# Shaping a nanobody interface on CutA

This site on the divalent-cation tolerance protein CutA from Motilimonas poses a mixed chemical problem. Acidic side chains, a helix-borne lysine, aromatic rings and exposed loop backbone lie close together, and a binder has to cover the greasy parts without stranding the polar ones. Every structure and outcome here came from computation, and none was measured at the bench.

Target sequence: MQQTFIMVLCSVPDNTEADKIATEILNAKLAACVTMQPNVYSMYHWQGEIHQDREVLMMIKTCSTLFEPLAEAIKAIHSYDTPEIIALPISQGEPRYLNWIDQVTQ

Starting nanobody: DVQLVESGGGLVQPGGSLRLSCAASGDISSLHSMGWYRQAPGKQRELVATIYKNGLIYYADSVKGRFTISRDNAKNTVYLQMNSLRPEDTAVYYCNARQRTGFRSSIQYWGQGTLVTVSS

Computed backbone of the complex, before any changes:
Amino acid sequence: MQQTFIMVLCSVPDNTEADKIATEILNAKLAACVTMQPNVYSMYHWQGEIHQDREVLMMIKTCSTLFEPLAEAIKAIHSYDTPEIIALPISQGEPRYLNWIDQVTQ
Amino acid sequence: DVQLVESGGGLVQPGGSLRLSCAASGDISSLHSMGWYRQAPGKQRELVATIYKNGLIYYADSVKGRFTISRDNAKNTVYLQMNSLRPEDTAVYYCNARQRTGFRSSIQYWGQGTLVTVSS
Repeated sequence: MQQTFIMVLCSVPDNTEADKIATEILNAKLAACVTMQPNVYSMYHWQGEIHQDREVLMMIKTCSTLFEPLAEAIKAIHSYDTPEIIALPISQGEPRYLNWIDQVTQ
Repeated sequence: DVQLVESGGGLVQPGGSLRLSCAASGDISSLHSMGWYRQAPGKQRELVATIYKNGLIYYADSVKGRFTISRDNAKNTVYLQMNSLRPEDTAVYYCNARQRTGFRSSIQYWGQGTLVTVSS
């Protein structure tokens, strides 16, 4: 298999930070596409309590081989100490779309 | 706590230049970024430029090539050099800082603002 693809999920505190991250990773060709869902409601464990926040969820499409440099670029901008940056494999996709991801991230 | 004090606003003719300053004081060791926003009358506050602790810089498209953000770490001061000013740049300019405050949290701080008027 020559190339595999991932969708990276990343939560950020607001639209402004999402826009800055998206701009940086697209310009650096670390991602092909960023889709953002604003006004998501996040609940999570921290220090023995359940916390909740409004956040923006970023859905980033790229090649598997780019995860590490992508994560580093996101961390440089991200304002959390422990940002959510996790990858899901894209097990299948329309072939021309997957080829496009590969082509624009070179 | 972090305090931000802006200066350098004023009246200038189109095509002119101004330099804004923002001095940060207080618990500044964990600041992640500093930058500038602006708010024109009747409009929402919009991002102008951000400089991060590692030196990365972001500009809004509307100011690229005309504005330059810079930082003096010894003075904990961020500058915005505004060149080729246009009437649409007229706004109150606010200094902003973002501080990482833990696992999944951050706090923003705002200055009181400095007025920039671009008019013939």

Numbering runs sequentially along each chain, not by an antibody scheme. All replacements were in the nanobody, and each round was compared with the parent, meaning the best design up to that point.

## 1. Arg100Tyr

Arg100 in CDR3 hydrogen-bonded to the backbone of target Lys75 and His78 and lay against Ser79 and Tyr80. Incorporating Arg100Tyr was predicted to reduce affinity sharply. No reliable binding pose emerged. Arginine can donate hydrogen bonds to several carbonyls at once, which tyrosine's lone hydroxyl probably could not match.

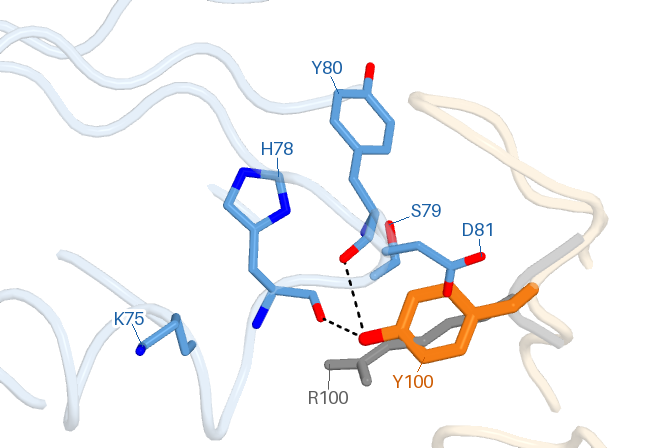
Arg100Tyr near target Lys75, His78, Ser79 and Tyr80, with the old side chain gray, the new one orange and target residues blue. These views use one predicted model apiece and draw its polar contacts as dashes; the text goes by what most predictions agree on, which may be fewer bonds.

## 2. Tyr52His

Tyr52 in CDR2 hydrogen-bonded to target Lys20 and rested on Ile77. In the Tyr52His mutant, predicted binding was preserved. Histidine kept the Ile77 contact, but both it and binder Thr50 lost their bonds to Lys20. A new salt bridge from binder Arg98 to target Glu17 may have compensated. The parent was retained.

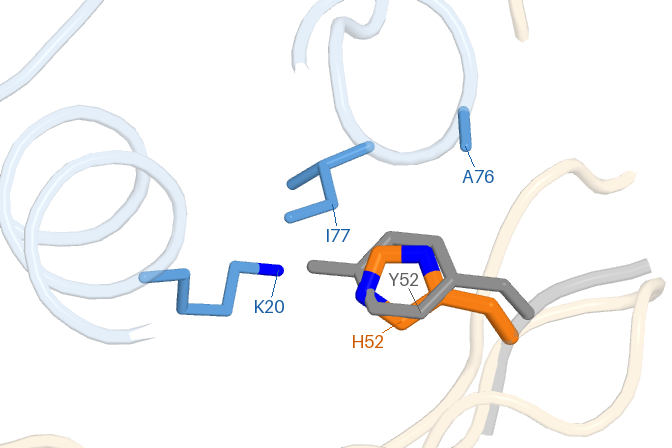
Tyr52His beside target Lys20, Ala76 and Ile77.

## 3. Tyr52Val and Arg98Glu

Tyr52 spanned target Lys20 and Ile77, while Arg98 in CDR3 formed a salt bridge with target Asp14 and touched Ser79. Against the parent, this variant lost heavily on predicted affinity. The complex could not be modelled with confidence. Glutamate near target Asp14 and Glu17 may have been repelled, although losing the ring at 52 could also have mattered.

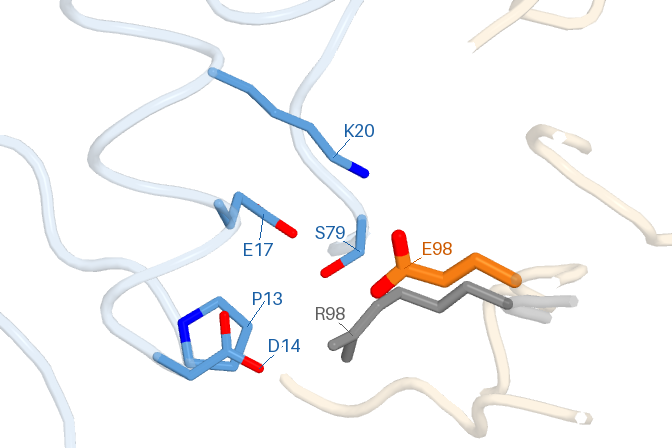
Arg98Glu with target Pro13, Asp14, Glu17 and Ser79.

## 4. Gln99Glu

Gln99 in CDR3 had no persistent contact with the target. With Gln99Glu in place, predicted binding stayed level. Glutamate made no lasting contact either, so the added charge was probably too remote to matter. The parent stayed.

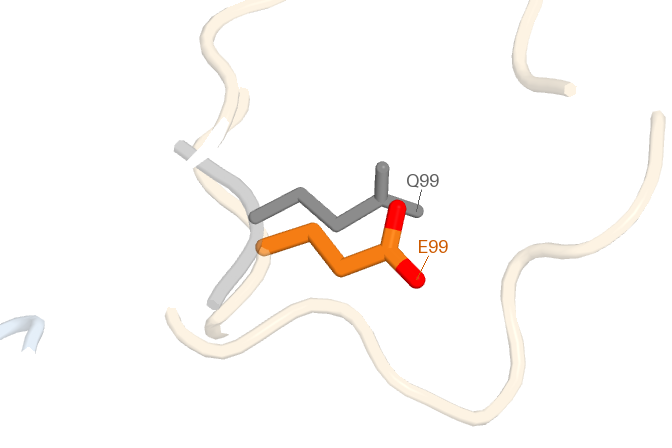
Gln99Glu, with no target residue near enough to be drawn.

## 5. Asn54Asp and Phe103Tyr

Asn54 in CDR2 only grazed target Ala76. Phe103 in CDR3 nestled against target Tyr44, Trp46 and Thr82, pairing backbone to backbone with Thr82. Incorporating both replacements was predicted to reduce affinity greatly. No dependable pose was found. A hydroxyl may have fitted poorly among those rings, but the new charge at 54 was not tested separately.

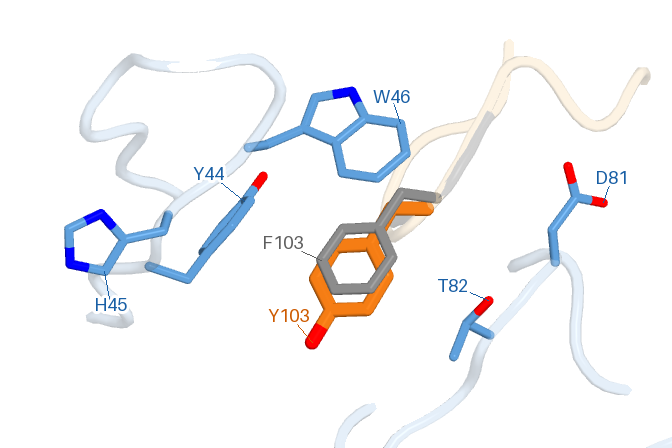
Phe103Tyr among target Tyr44, Trp46 and Thr82.

## 6. Leu56Ile

Leu56 in CDR2 leaned on target Ile77. The Leu56Ile mutant bound about as well as the parent in the prediction. Isoleucine only brushed target Ala76 and Ile77, while binder Asn54 gained a hydrogen bond to the Ala76 backbone. These changes may have cancelled, and leucine was kept.

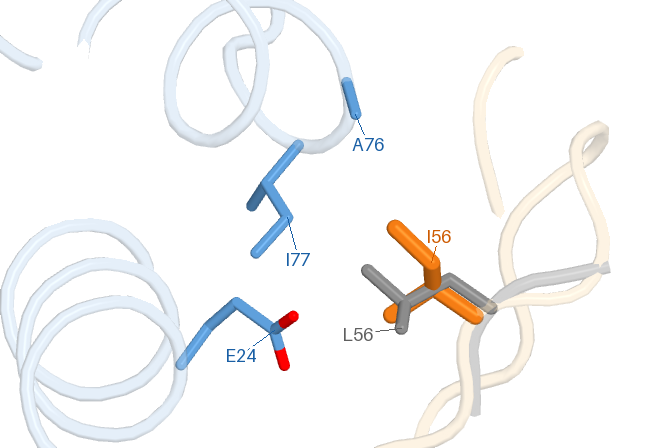
Leu56Ile near target Glu24, Ala76 and Ile77.

## 7. Thr50Val and Phe103Ile

Thr50 in CDR2 hydrogen-bonded to target Lys20, and Phe103 sat against target Tyr44 and Trp46. Against the parent, the pair lost badly on computed affinity. Its placement on the target was uncertain. Valine removed a hydroxyl and isoleucine a flat ring. Since the Thr50 bond had vanished harmlessly in round 2, the ring seemed the likelier cause.

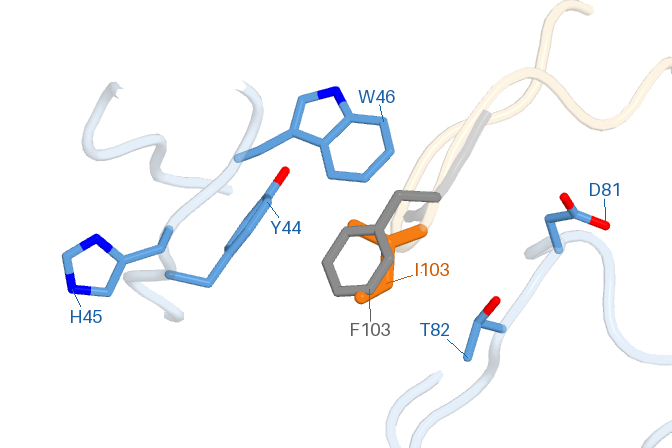
Phe103Ile facing target Tyr44, Trp46 and Thr82.

## 8. Phe103Leu and Ser105Phe

Phe103 contacted target Tyr44, Trp46 and Thr82, whereas Ser105 in CDR3 merely skimmed target Ser79 and Tyr80. With both replacements in place, predicted binding fell steeply. There was no trustworthy pose to inspect. Leucine may have been a poor stand-in for an aromatic face, or the bulk at 105 may have disturbed the loop.

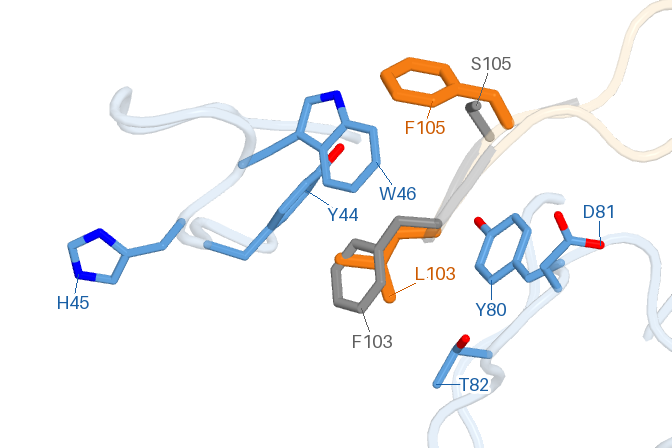
Phe103Leu and Ser105Phe with target Tyr44, Trp46, Tyr80 and Thr82.

## 9. Ser105Ile

Ser105 lay at the fringe of target Ser79 and Tyr80. Incorporating Ser105Ile was not predicted to alter affinity. Isoleucine remained just as marginal, so it probably buried little extra surface. The backbone bond to target Asp81 shifted from binder Gly102 to Phe103, without evident benefit, and the parent stood.

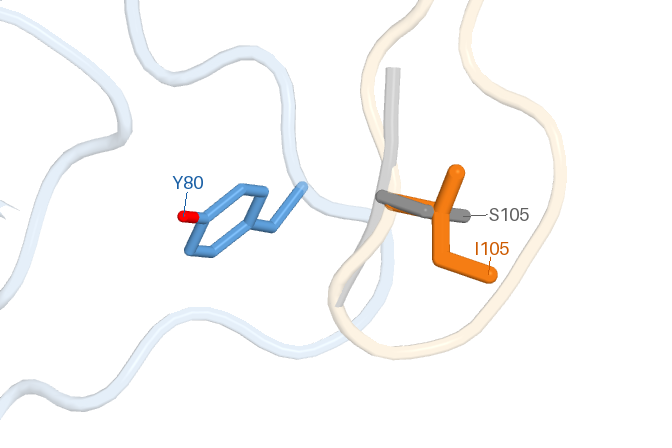
Ser105Ile next to target Tyr80.

## 10. Arg98Leu and Arg104Pro

Arg98 paired with target Asp14. Arg104 in CDR3 lay along target Tyr44 and Tyr80 and formed salt bridges with Glu55 and Glu84. In the double mutant, predicted binding was diminished. Leu98 touched target Ser79 and Pro104 touched Tyr44, Trp46 and Tyr80, but their salt bridges were gone, as was the backbone bond from binder Gly102 to target Asp81. Nonpolar contact apparently did not make up for these losses.

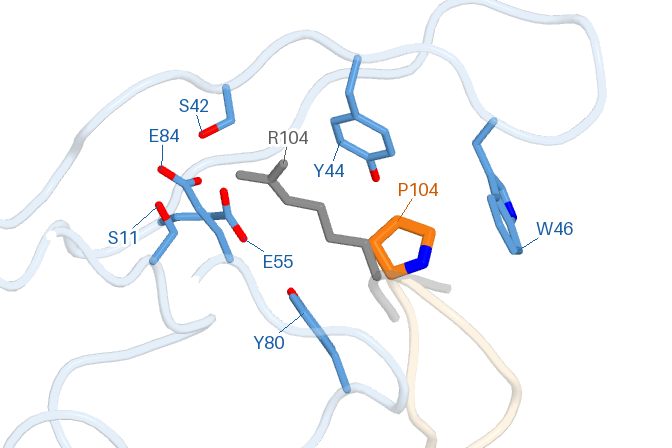
Arg104Pro among target Tyr44, Trp46, Glu55, Tyr80 and Glu84.

## 11. Phe103Ile and Ser106Asp

Phe103 met target Tyr44 and Trp46, and Ser106 in CDR3 hydrogen-bonded to target Ser79. Against the parent, this variant lost on predicted affinity. No convincing pose resulted. The missing ring was again a suspect, as was a carboxylate brought toward an already acidic surface.

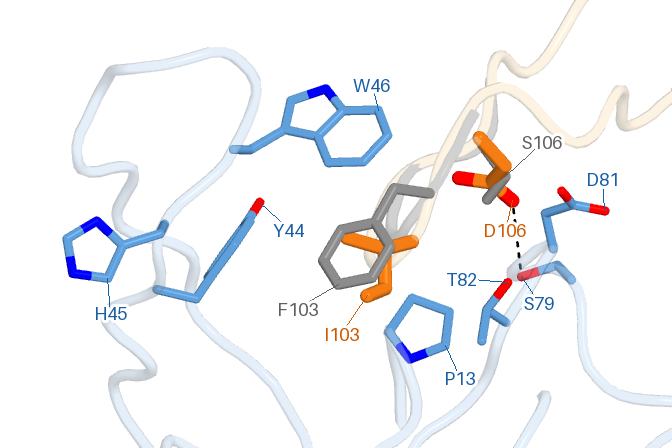
Phe103Ile and Ser106Asp with target Pro13, Tyr44, Trp46 and Ser79.

## 12. Thr101Leu and Gly102Glu

In CDR3, Thr101 had no stable target contact, and Gly102 made a backbone hydrogen bond with target Asp81. With both replacements in place, predicted binding rose, and this became the parent. Glu102 lay against target Trp46, Leu101 grazed Asp81, and binder Phe103 took over the Asp81 backbone bond. Glutamate's methylenes may have covered ring surface that glycine could not, though neither replacement was tested alone.

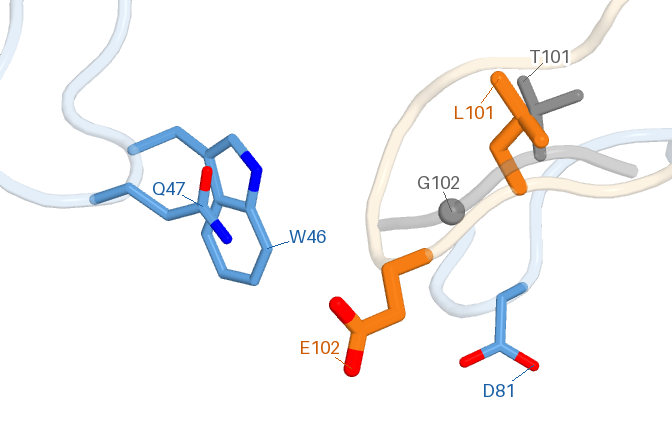
Thr101Leu and Gly102Glu near target Trp46, Gln47 and Asp81.

## 13. Ser33Tyr

Ser33 in CDR1 made no consistent contact with the target. Incorporating Ser33Tyr was predicted to boost affinity, and it was carried forward. Tyrosine only lightly touched target Lys20 and Ser79. Binder Arg98 gained contact with target Pro13, while binder Ser106 lost its bond to Ser79. The ring may have filled a gap, but the contacts did not clearly explain the gain.

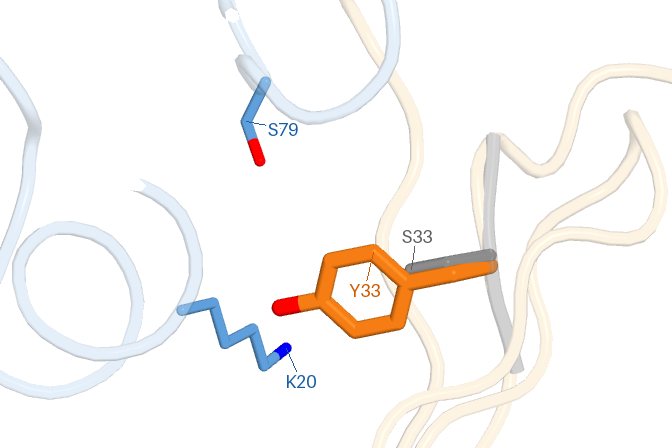
Ser33Tyr near target Lys20 and Ser79.

## 14. Leu101Phe and Phe103Leu

Leu101 skirted target Asp81. Phe103 engaged target Tyr44 and Trp46 and made backbone bonds with Asp81 and Thr82. In this mutant, predicted binding was severely diminished. No pose could be assigned with confidence. A ring at 101 apparently could not substitute for the one at 103, and may have caused trouble of its own.

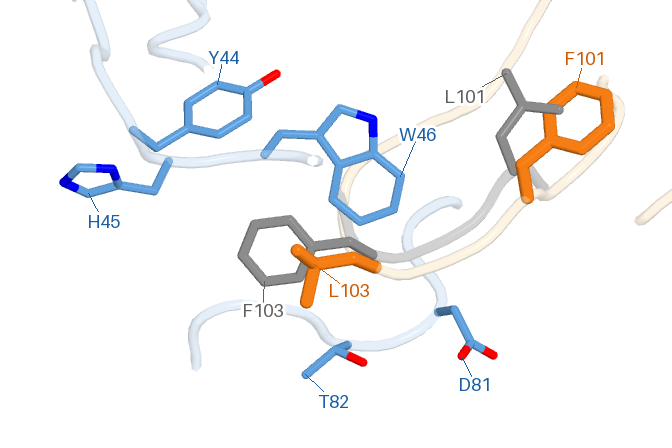
Leu101Phe and Phe103Leu with target Tyr44, Trp46, Asp81 and Thr82.

## 15. Tyr33Arg and Tyr58Met

Tyr33 lay just within reach of target Lys20 and Ser79, and Tyr58 in CDR2 covered target Lys20 and Thr23. Against the parent, the variant lost by a wide margin on predicted affinity. Arg33 formed salt bridges with target Asp14 and Glu17, and Met58 touched Asp19 and Lys20 but not Thr23. Binder Leu47 and Thr50 both lost hold of Lys20. The new charge pairs probably could not repay the disturbed fit along this helix.

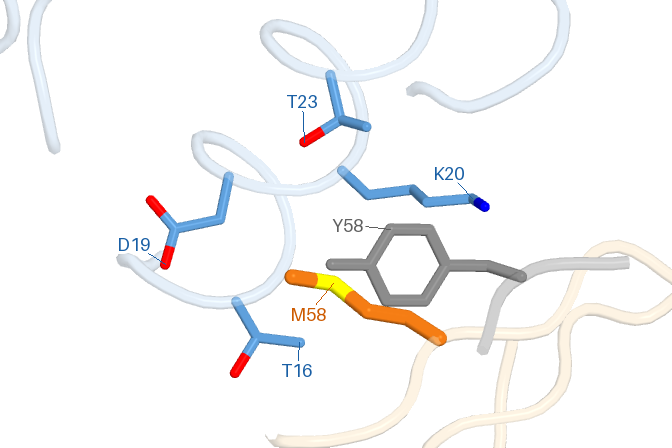
Tyr58Met along target Thr16, Asp19, Lys20 and Thr23.

## 16. Arg98Leu and Ser106Arg

Arg98 touched target Pro13 and Ser79 and paired with Asp14, while Ser106 now scarcely reached Ser79. With both replacements in place, predicted binding rose, giving a new parent. Leu98 kept only the Ser79 contact. Arg106 stretched across target Pro13 and Tyr80 and hydrogen-bonded to Ser79, and binder Arg104 exchanged target Glu84 for Asp53 as a partner.

Arginine's reach and polar tip plausibly suited position 106, though it was never added alone. The Asp14 bridge looked dispensable here, which cast more suspicion on Arg104Pro in round 10.

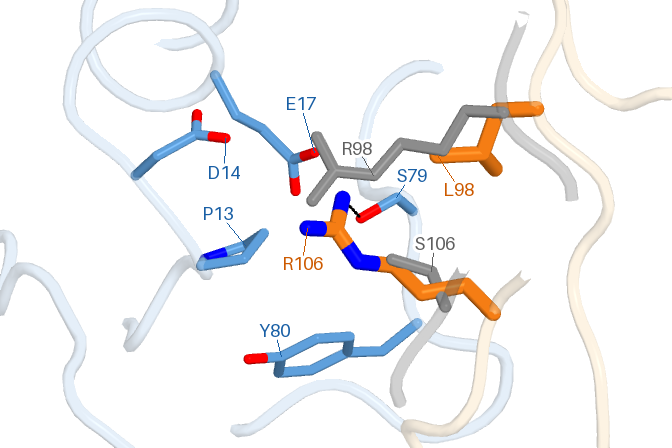
Arg98Leu and Ser106Arg with target Pro13, Asp14, Ser79 and Tyr80.

## 17. Tyr52Ser and Tyr58Trp

Tyr52 contacted target Lys20 and Ile77, and Tyr58 contacted target Lys20 and Thr23. Incorporating these replacements was predicted to reduce affinity drastically. Ser52 held no lasting contact, and Trp58 kept Lys20 but missed Thr23. A new salt bridge from binder Arg106 to target Asp14 did not rescue the design. Serine was probably too short to cover Ile77, and tryptophan may have been the wrong shape.

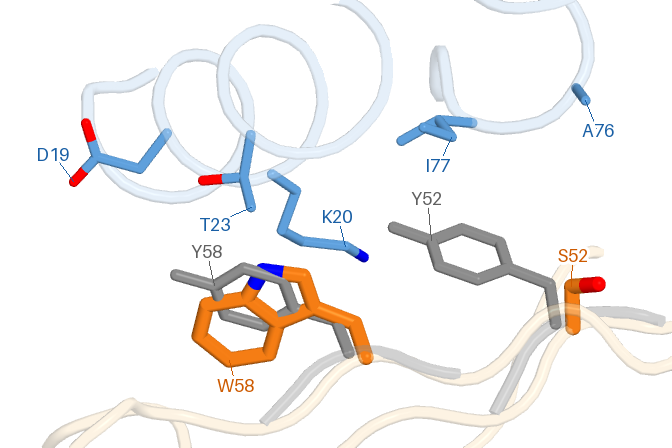
Tyr52Ser and Tyr58Trp with target Lys20, Thr23 and Ile77.

## 18. His32Phe and Tyr58Asp

His32 in CDR1 hydrogen-bonded to the backbone of target Ile77 and His78, and Tyr58 lay over target Lys20 and Thr23. In this mutant, predicted binding was diminished. Phe32 touched target Ile77, His78 and Ser79, but its ring offered no hydrogen-bond donor. Asp58 touched Lys20 without forming a salt bridge and lost Thr23. Either loss could have been responsible.

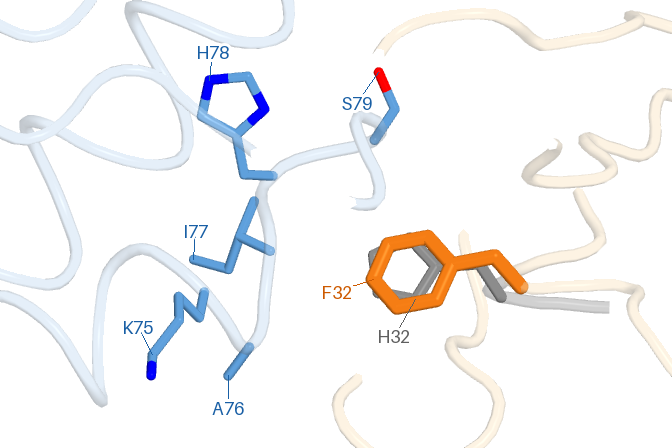
His32Phe beside target Ile77, His78 and Ser79.

## The resulting design

The best design was the parent from round 16, carrying Ser33Tyr, Arg98Leu, Thr101Leu, Gly102Glu and Ser106Arg. It was predicted to bind far better than the starting nanobody, with a confidently modelled interface.

Final sequence: DVQLVESGGGLVQPGGSLRLSCAASGDISSLHYMGWYRQAPGKQRELVATIYKNGLIYYADSVKGRFTISRDNAKNTVYLQMNSLRPEDTAVYYCNALQRLEFRSRIQYWGQGTLVTVSS

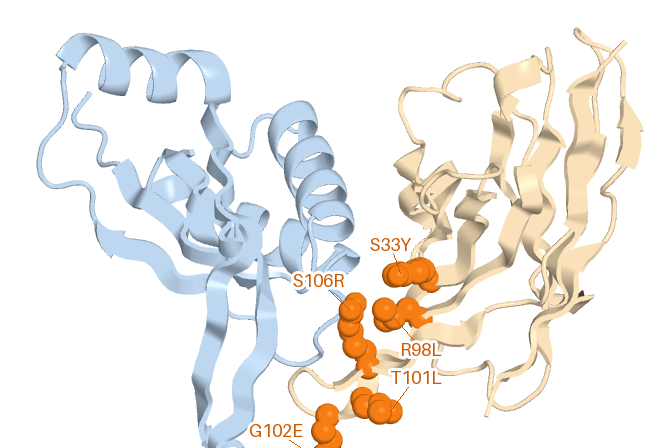
The whole final complex, with the target pale blue, the binder pale orange and side chains that differ from the start as orange spheres.

## What this target wants from a binder

The predictions favored a CDR3 that combined backbone pairing with long side chains. Binder Arg100 supplied donors to the backbone of target Lys75 and His78. Phe103 fitted against target Tyr44 and Trp46, and every variant replacing it fared worse, although each carried a second change. Arg104 and Arg106 laid their stems on target rings, the former reaching Asp53 and Glu55 and the latter Ser79. The favored combinations also included Leu98, Leu101 and a Glu102 long enough to meet target Trp46.

In the other loops, the predictions favored tyrosine at 33, a donor such as histidine at 32, a tyrosine or histidine ring at 52 over target Ile77, and tyrosine at 58 across target Lys20 and Thr23. The conservative changes at 56 and 99, and isoleucine at 105, made little difference.

The models argued against tyrosine at 100 and, less conclusively because the changes came in pairs, against acids at 98 or 106, proline at 104 and small residues at 52. Extra salt bridges did not by themselves signal better predicted binding, least of all when the surrounding fit suffered.